# Tuning a minibinder against a response regulator receiver protein

The target is a response regulator receiver protein from Cyanobacteriota, and its sequence here may cover just one domain.

Target sequence: MSTKRILLIDDEPDIQVLTQLSLELEANWKVITAASGREGIVLAESQIPDAILLDVMMPEMDGLSTLAKIKTNPKLKHIPVIFLTAKAQISDRKAFYEAGVKGVITKPFDTLTLASQISGFLGW

Starting design, a 70-residue minibinder: MMSKREVRLEALRILKEMGYSESLARQVVEIFEVASLEFLEEKIEGLRDKQPAAYEAAKVWLAYKKELAQ

The site on the target has two parts. A helical stretch offers hydrophobic Ile15, Val17, Leu18, Leu21 and Leu25, along with Pro13, Asp14, Gln20 and Glu24. Beside it runs a loop made of Pro108, Phe109, Asp110, Thr111 and Leu112.

All structures and binding effects here are computed predictions, not measurements. Each variant is built on and compared with the best design so far, called the parent sequence.

## V34A

Val34, in the binder's second helix, only grazes target Leu112. After V34A, the binder is predicted to hold the target about as tightly as the parent sequence does. Alanine rests against Leu112, so valine's extra bulk seems dispensable. The change is not kept.

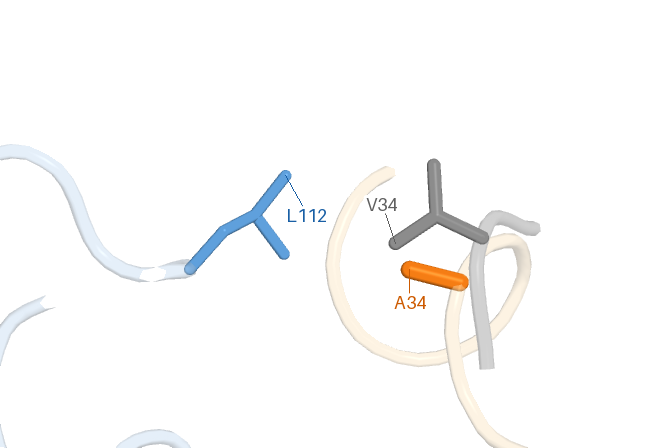
V34A beside target Leu112, with the old side chain in gray, the new one in orange and the target in blue. Only one of the repeated predictions is pictured each time, with dashes for its possible hydrogen bonds; only those that persist from model to model count as bonds in the text.

## K43N + Q51R

Lys43, in the binder's third helix, brushes target Glu24 and Asn28. Gln51, in a binder loop, lies against target Val17 and hydrogen-bonds to Gln20. Carrying K43N + Q51R, the binder forms a predicted interaction that matches that of the parent sequence.

Arg51 makes the same contacts as glutamine, and Asn43 just reaches target Asn28. Apparently little is gained or lost, and the parent sequence stays.

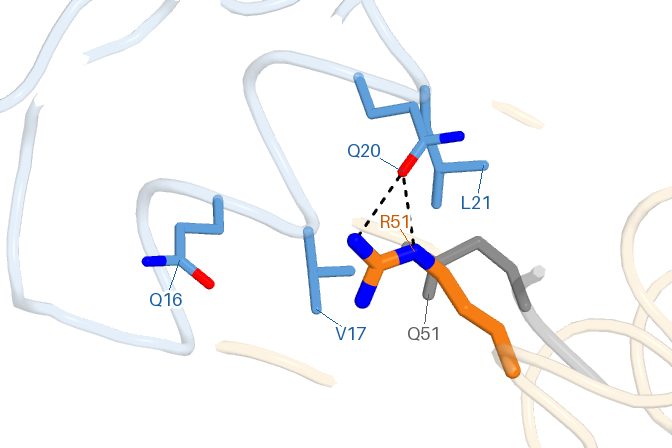
Q51R with target Gln16, Val17, Gln20 and Leu21.

## I31R

Binder Ile31, in the second helix, sits against target Leu21 and Thr111. Placed in the parent sequence, I31R shifts predicted binding unfavorably and is dropped. No reliable bound arrangement emerges, so there are no contacts to inspect. A long, charged side chain is plausibly a poor match for this largely hydrophobic spot.

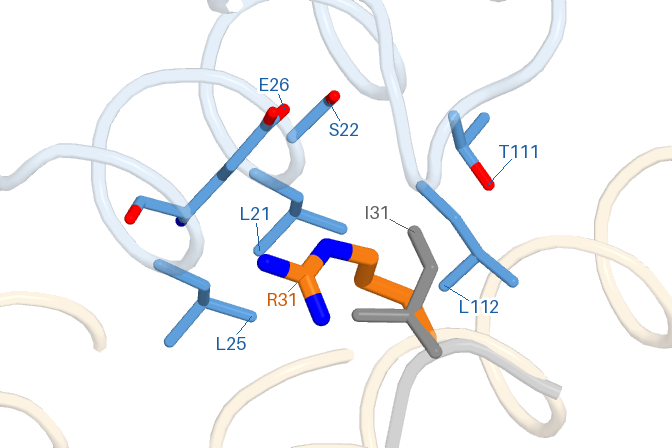
I31R among target residues including Leu21, Leu25 and Thr111.

## Y20W

Y20W enlarges an aromatic residue in a binder loop, where tyrosine leans on target Val17. This variant is predicted to bind far more strongly than the parent sequence, and it takes over that role.

Trp20 lies against target Asp14 instead, and the effects spread along the second helix. Binder Gln27 now meets target Thr111 and hydrogen-bonds to the Phe109 backbone, while binder Glu30 reaches target Leu112. Binder Leu24 and Val28 let go of target Leu18 and Leu21, respectively. The larger ring may help by settling the helix against the target's loop.

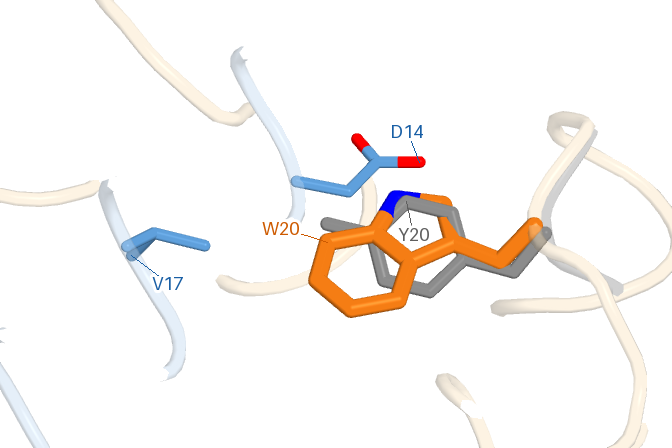
Y20W with target Asp14 and Val17, the old binder overlaid on the new pose.

## Q27E + E30K + I31V

These changes all fall in the binder's second helix. Gln27 touches target Leu18, Thr111 and the Phe109 backbone; Glu30 touches target Leu112; and Ile31 now contacts target Leu21, Ser22, Leu25 and Thr111. After Q27E + E30K + I31V, the binder is expected to hold on more tightly than the parent sequence, and all three changes carry forward.

Glu27 hydrogen-bonds to target Thr111 through both side-chain and backbone atoms, although it sits near the like charge of target Asp110. Binder Lys30 forms a salt bridge with that aspartate, which may offset the repulsion. Val31 retains most of isoleucine's contacts, and binder Lys43 gains one with target Leu21. No single change can be given the credit.

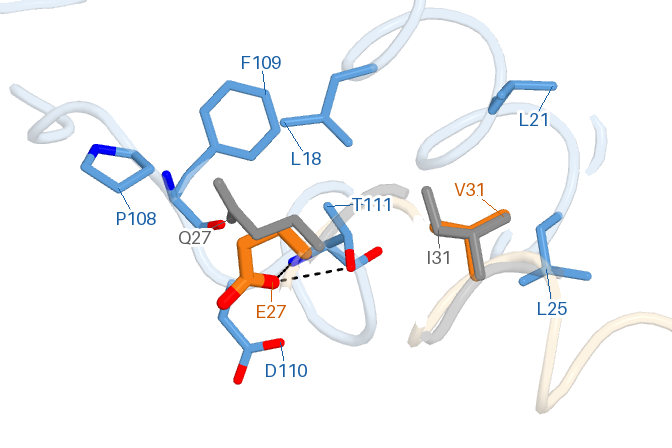
Q27E and I31V with target Leu18, Leu21, Leu25 and the loop from Pro108 to Thr111.

## K43Y

Binder Lys43 now lies along target Leu21 and Glu24, forming a salt bridge with the latter. With K43Y, the modelled interaction is far weaker than that of the parent sequence, so lysine stays.

Tyrosine touches and hydrogen-bonds to Glu24, but the charge pairing and the Leu21 contact are gone. Replacing this lysine probably cost little earlier because it was then hardly engaged.

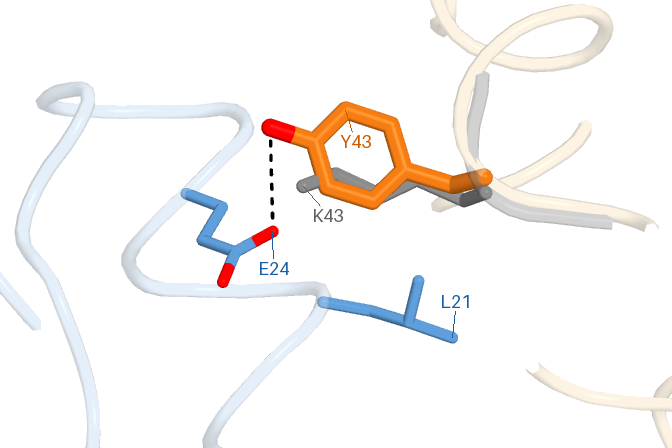
K43Y with target Leu21 and Glu24.

## V31T

Binder Val31 nestles against target Leu21, Leu25 and Thr111, and V31T swaps one of its methyl groups for a hydroxyl. The change moves predicted binding in an unfavorable direction and is not kept.

Threonine still touches Leu21 and hydrogen-bonds to Thr111, but both it and binder Val34 lose target Leu25. The new polar bond apparently does not repay the lost hydrophobic packing.

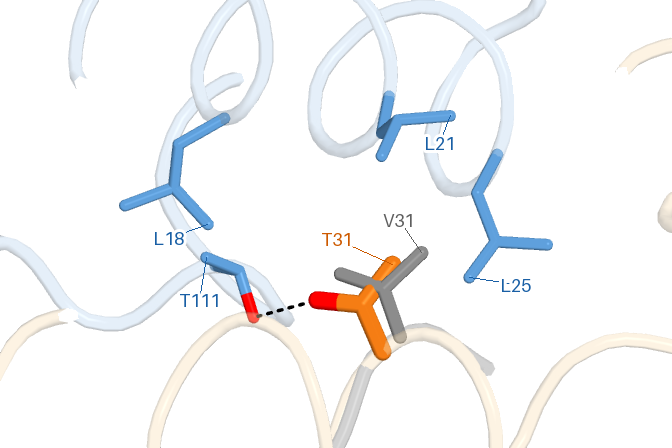
V31T with target Leu18, Leu21, Leu25 and Thr111.

## F39V

Phe39, in the binder's third helix, spans target Leu21, Glu24 and Leu25. The F39V variant is computed to bind far more weakly than the parent sequence and is set aside.

Valine reaches only Leu25, and the binder shifts. New hydrophobic contacts form elsewhere, but binder Trp20 leaves target Asp14 and binder Glu27 loses a backbone hydrogen bond to target Thr111. The ring seems to help position the whole binder.

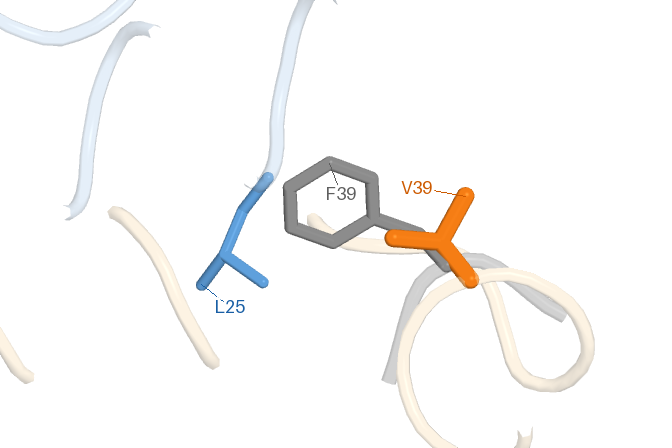
F39V with target Leu25, the old binder overlaid on the new pose.

## Q51M

Binder Gln51 now hydrogen-bonds to target Asp14 and the Pro13 backbone while touching Val17. After Q51M, the binder's predicted grip is looser than that of the parent sequence, which stays.

Methionine lies against all three residues but makes neither hydrogen bond, suggesting that this position benefits from a polar tip.

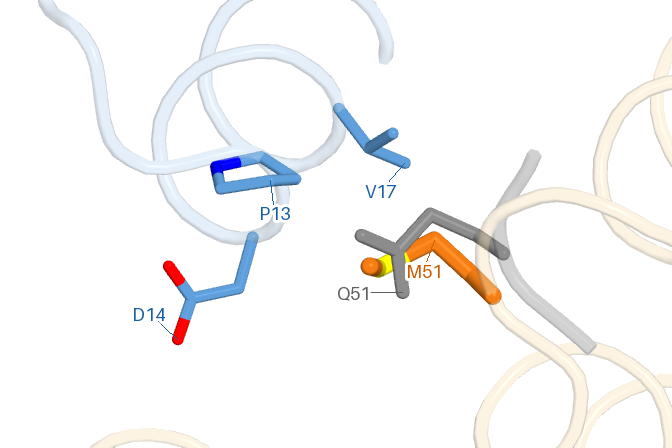
Q51M with target Pro13, Asp14 and Val17.

## F39P

F39P puts proline in place of the binder ring that covers target Leu21, Glu24 and Leu25. Carrying it, the binder forms a far weaker predicted interaction than the parent sequence, and the change is discarded.

Proline scarcely reaches Leu25. Binder Phe32 and Ala35 move onto that leucine, but binder Trp20 and Glu27 lose their packing against target Asp14 and Thr111, respectively. The missing ring is the likely cause, and proline may also strain the helix.

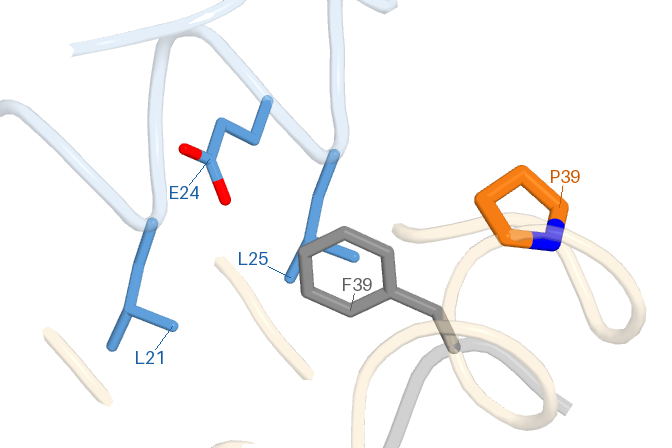
F39P with target Leu21, Glu24 and Leu25.

## V31L + F39G

Binder Val31 and Phe39 share target Leu21 and Leu25, with the valine also touching Thr111 and the ring Glu24. Placed in the parent sequence, V31L + F39G shifts computed binding sharply for the worse, and neither change is kept.

Leu31 contacts target Leu21, Ser22 and Thr111, while Gly39 hardly meets target Leu25. The binder moves, losing contacts to target Asp14 and Thr111 as it does with F39V. That resemblance points to the missing ring, though leucine's own effect is not isolated.

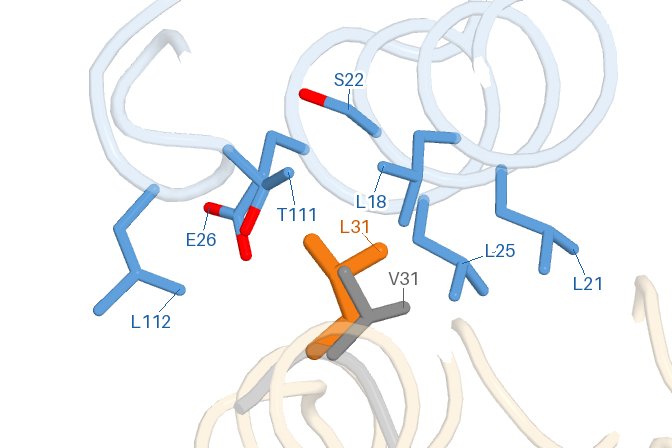
V31L among target residues including Leu21, Ser22, Leu25 and Thr111.

## V34K

Binder Val34 now touches target Leu25 and Leu112. The V34K variant is predicted to bind about as strongly as the parent sequence, which remains in place.

Lysine keeps both contacts, probably through the hydrocarbon part of its side chain, and binder Trp20 gains a hydrogen bond to target Asp14. Together with V34A, this suggests a tolerant position.

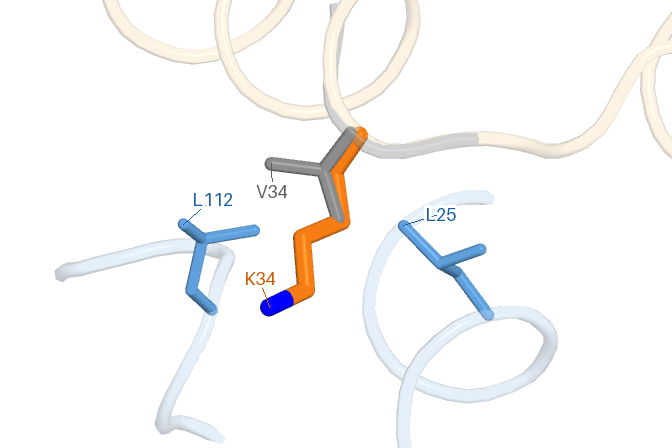
V34K with target Leu25 and Leu112.

## L24A + E27L + F32S

In the binder's second helix, Leu24 touches target Ile15 and Pro108, Glu27 engages target Leu18 and Thr111, and Phe32 rests on target Leu21. After L24A + E27L + F32S, the binder is expected to hold on far more loosely than the parent sequence, so the set is dropped.

The variant cannot be placed on the target with confidence. It shrinks two hydrophobic side chains and removes a hydrogen-bonding one, and any of these losses could matter.

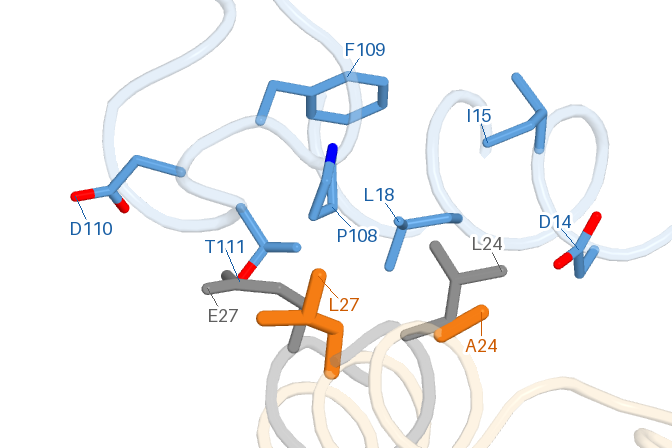
E27L and L24A among target residues including Ile15, Leu18, Pro108 and Thr111.

## E27K + V34A + A35L

Binder Glu27 hydrogen-bonds to target Thr111, Val34 contacts target Leu25 and Leu112, and Ala35, in the next binder loop, skims target Leu25. With E27K + V34A + A35L, the modelled interaction is far weaker than that of the parent sequence, and the changes are rejected.

Neither Lys27 nor Ala34 keeps a stable contact, and Leu35 lands on target Leu112 as the binder shifts. The salt bridge from binder Lys30 to target Asp110 also breaks. Losing the Thr111 bonds may be responsible, but the bulkier Leu35 could also displace the helix.

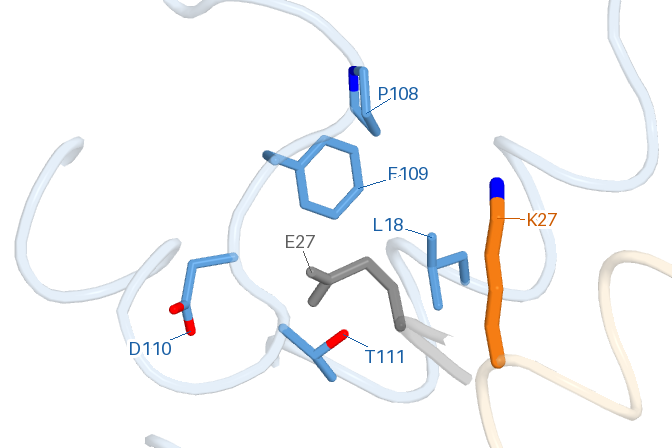
E27K with target Leu18 and the loop from Pro108 to Thr111.

## M1S + Q51N

Binder Met1 has no lasting contact with the target, while Gln51 hydrogen-bonds to target Pro13 and Asp14 and touches Val17. Introducing M1S + Q51N shifts predicted binding favorably, and this variant becomes the parent sequence.

The shorter Asn51 gives up Pro13 but keeps the Asp14 bond and the Val17 contact. New hydrogen bonds join binder Trp20 to target Asp14 and binder Lys50 to target Gln20. Ser1 also stays unengaged, making Q51N the likelier contributor, although it is not tested alone.

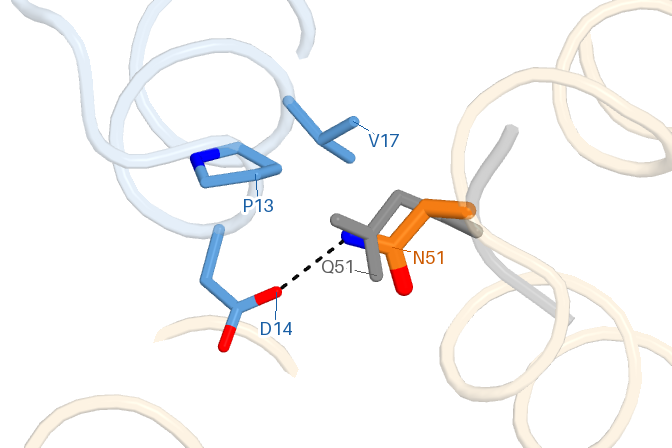
Q51N with target Pro13, Asp14 and Val17.

## W20Y + S23T + K30R

Binder Trp20 touches and hydrogen-bonds to target Asp14, Ser23 grazes target Pro108, and Lys30 pairs with target Asp110 while touching Leu112. The W20Y + S23T + K30R variant is computed to bind far more weakly than the parent sequence and is not kept.

Arg30 preserves lysine's contacts and Thr23 settles on target Pro108, but Tyr20 meets target Asp14 without a hydrogen bond. Binder Glu27 loses a backbone bond to target Thr111, and packing on target Leu18 and Glu24 thins. Given the earlier Y20W result, losing tryptophan is the leading suspect.

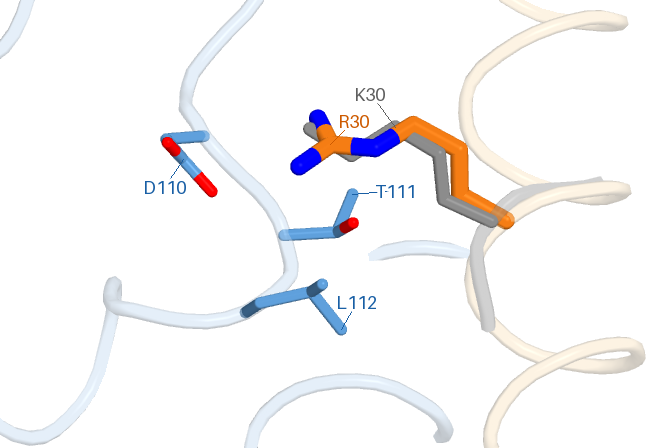
K30R with target Asp110, Thr111 and Leu112.

## L24W + E27R + F39W

Binder Leu24 contacts target Ile15 and Pro108, Glu27 holds target Leu18 and Thr111, and Phe39 covers target Leu21, Glu24 and Leu25. After L24W + E27R + F39W, the binder is predicted to hold on about as tightly as the parent sequence, which is retained.

Trp24 extends its reach to target Leu18, Lys107 and Phe109, and Trp39 keeps phenylalanine's contacts. Arg27 hydrogen-bonds to the target's Phe109 backbone and, through its own backbone, to Thr111. Binder Lys30, however, loses its salt bridge to target Asp110. Gains and losses may cancel.

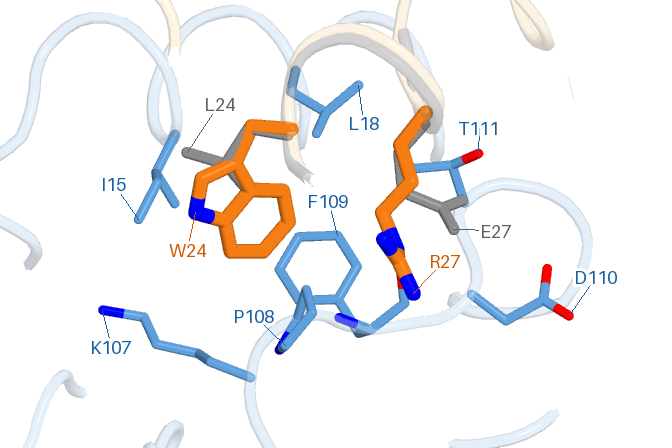
E27R and L24W with target Ile15, Leu18 and the stretch from Lys107 to Thr111.

## S23P + A35E

Binder Ser23 and Ala35 make only glancing contact with target Pro108 and Leu25, respectively. Carrying S23P + A35E, the binder forms a far weaker predicted interaction than the parent sequence, and both changes are dropped.

Pro23 remains marginal, Glu35 lies on target Leu25, and binder Lys43 loses target Leu21. These contacts do not readily explain so large a drop. Proline may disturb the second helix, or glutamate's charge may be unwelcome against a leucine.

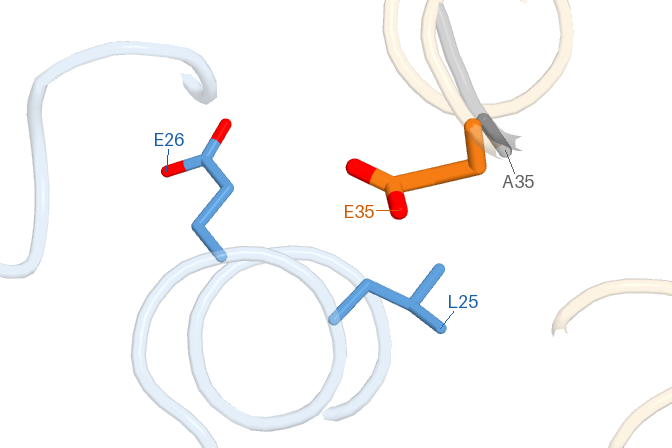
A35E with target Leu25 and Glu26.

## The final design: M1S + Y20W + Q27E + E30K + I31V + Q51N

The best design overall is predicted to bind far more strongly than the starting one, and its interface is modelled with confidence.

Final sequence: SMSKREVRLEALRILKEMGWSESLAREVVKVFEVASLEFLEEKIEGLRDKNPAAYEAAKVWLAYKKELAQ

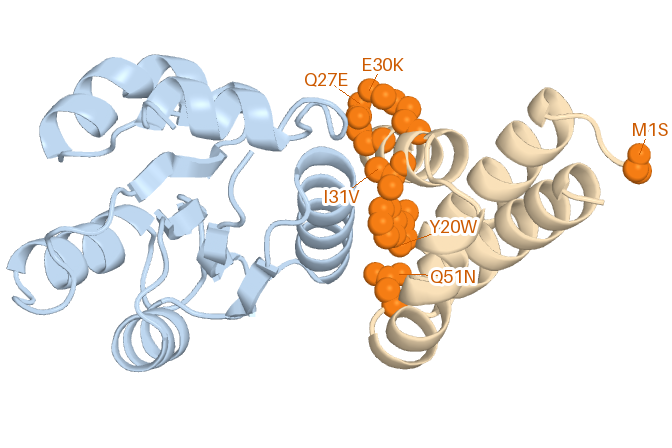
The whole final complex, with the target in pale blue, the binder in pale orange and side chains that differ from the start as orange spheres.

## What this target wants from a binder

The predictions favor hydrophobic cover for target Leu21 and Leu25, supplied by a large aromatic ring at binder position 39 and a nonpolar side chain such as valine at 31. Binder Leu24, Val28 and Phe32 extend the packing across target Ile15, Pro108, Leu18 and Leu21.

Around that patch, they favor specific partners. Target Asp14 is best served by tryptophan at binder position 20 and a hydrogen-bonding amide at 51, and target Glu24 by lysine at 43. Binder Glu27 and Lys30 suit target Thr111 and Asp110, though arginine at 27 is tolerated alongside tryptophans at 24 and 39. Binder position 34 accepts alanine or lysine with little predicted effect.

The predictions argue against small residues at binder position 39, polar or charged ones at 31, tyrosine at 43 and methionine at 51. Proline at 23 combined with glutamate at 35 is also best avoided, a reminder that positions with little target contact are not always free to change.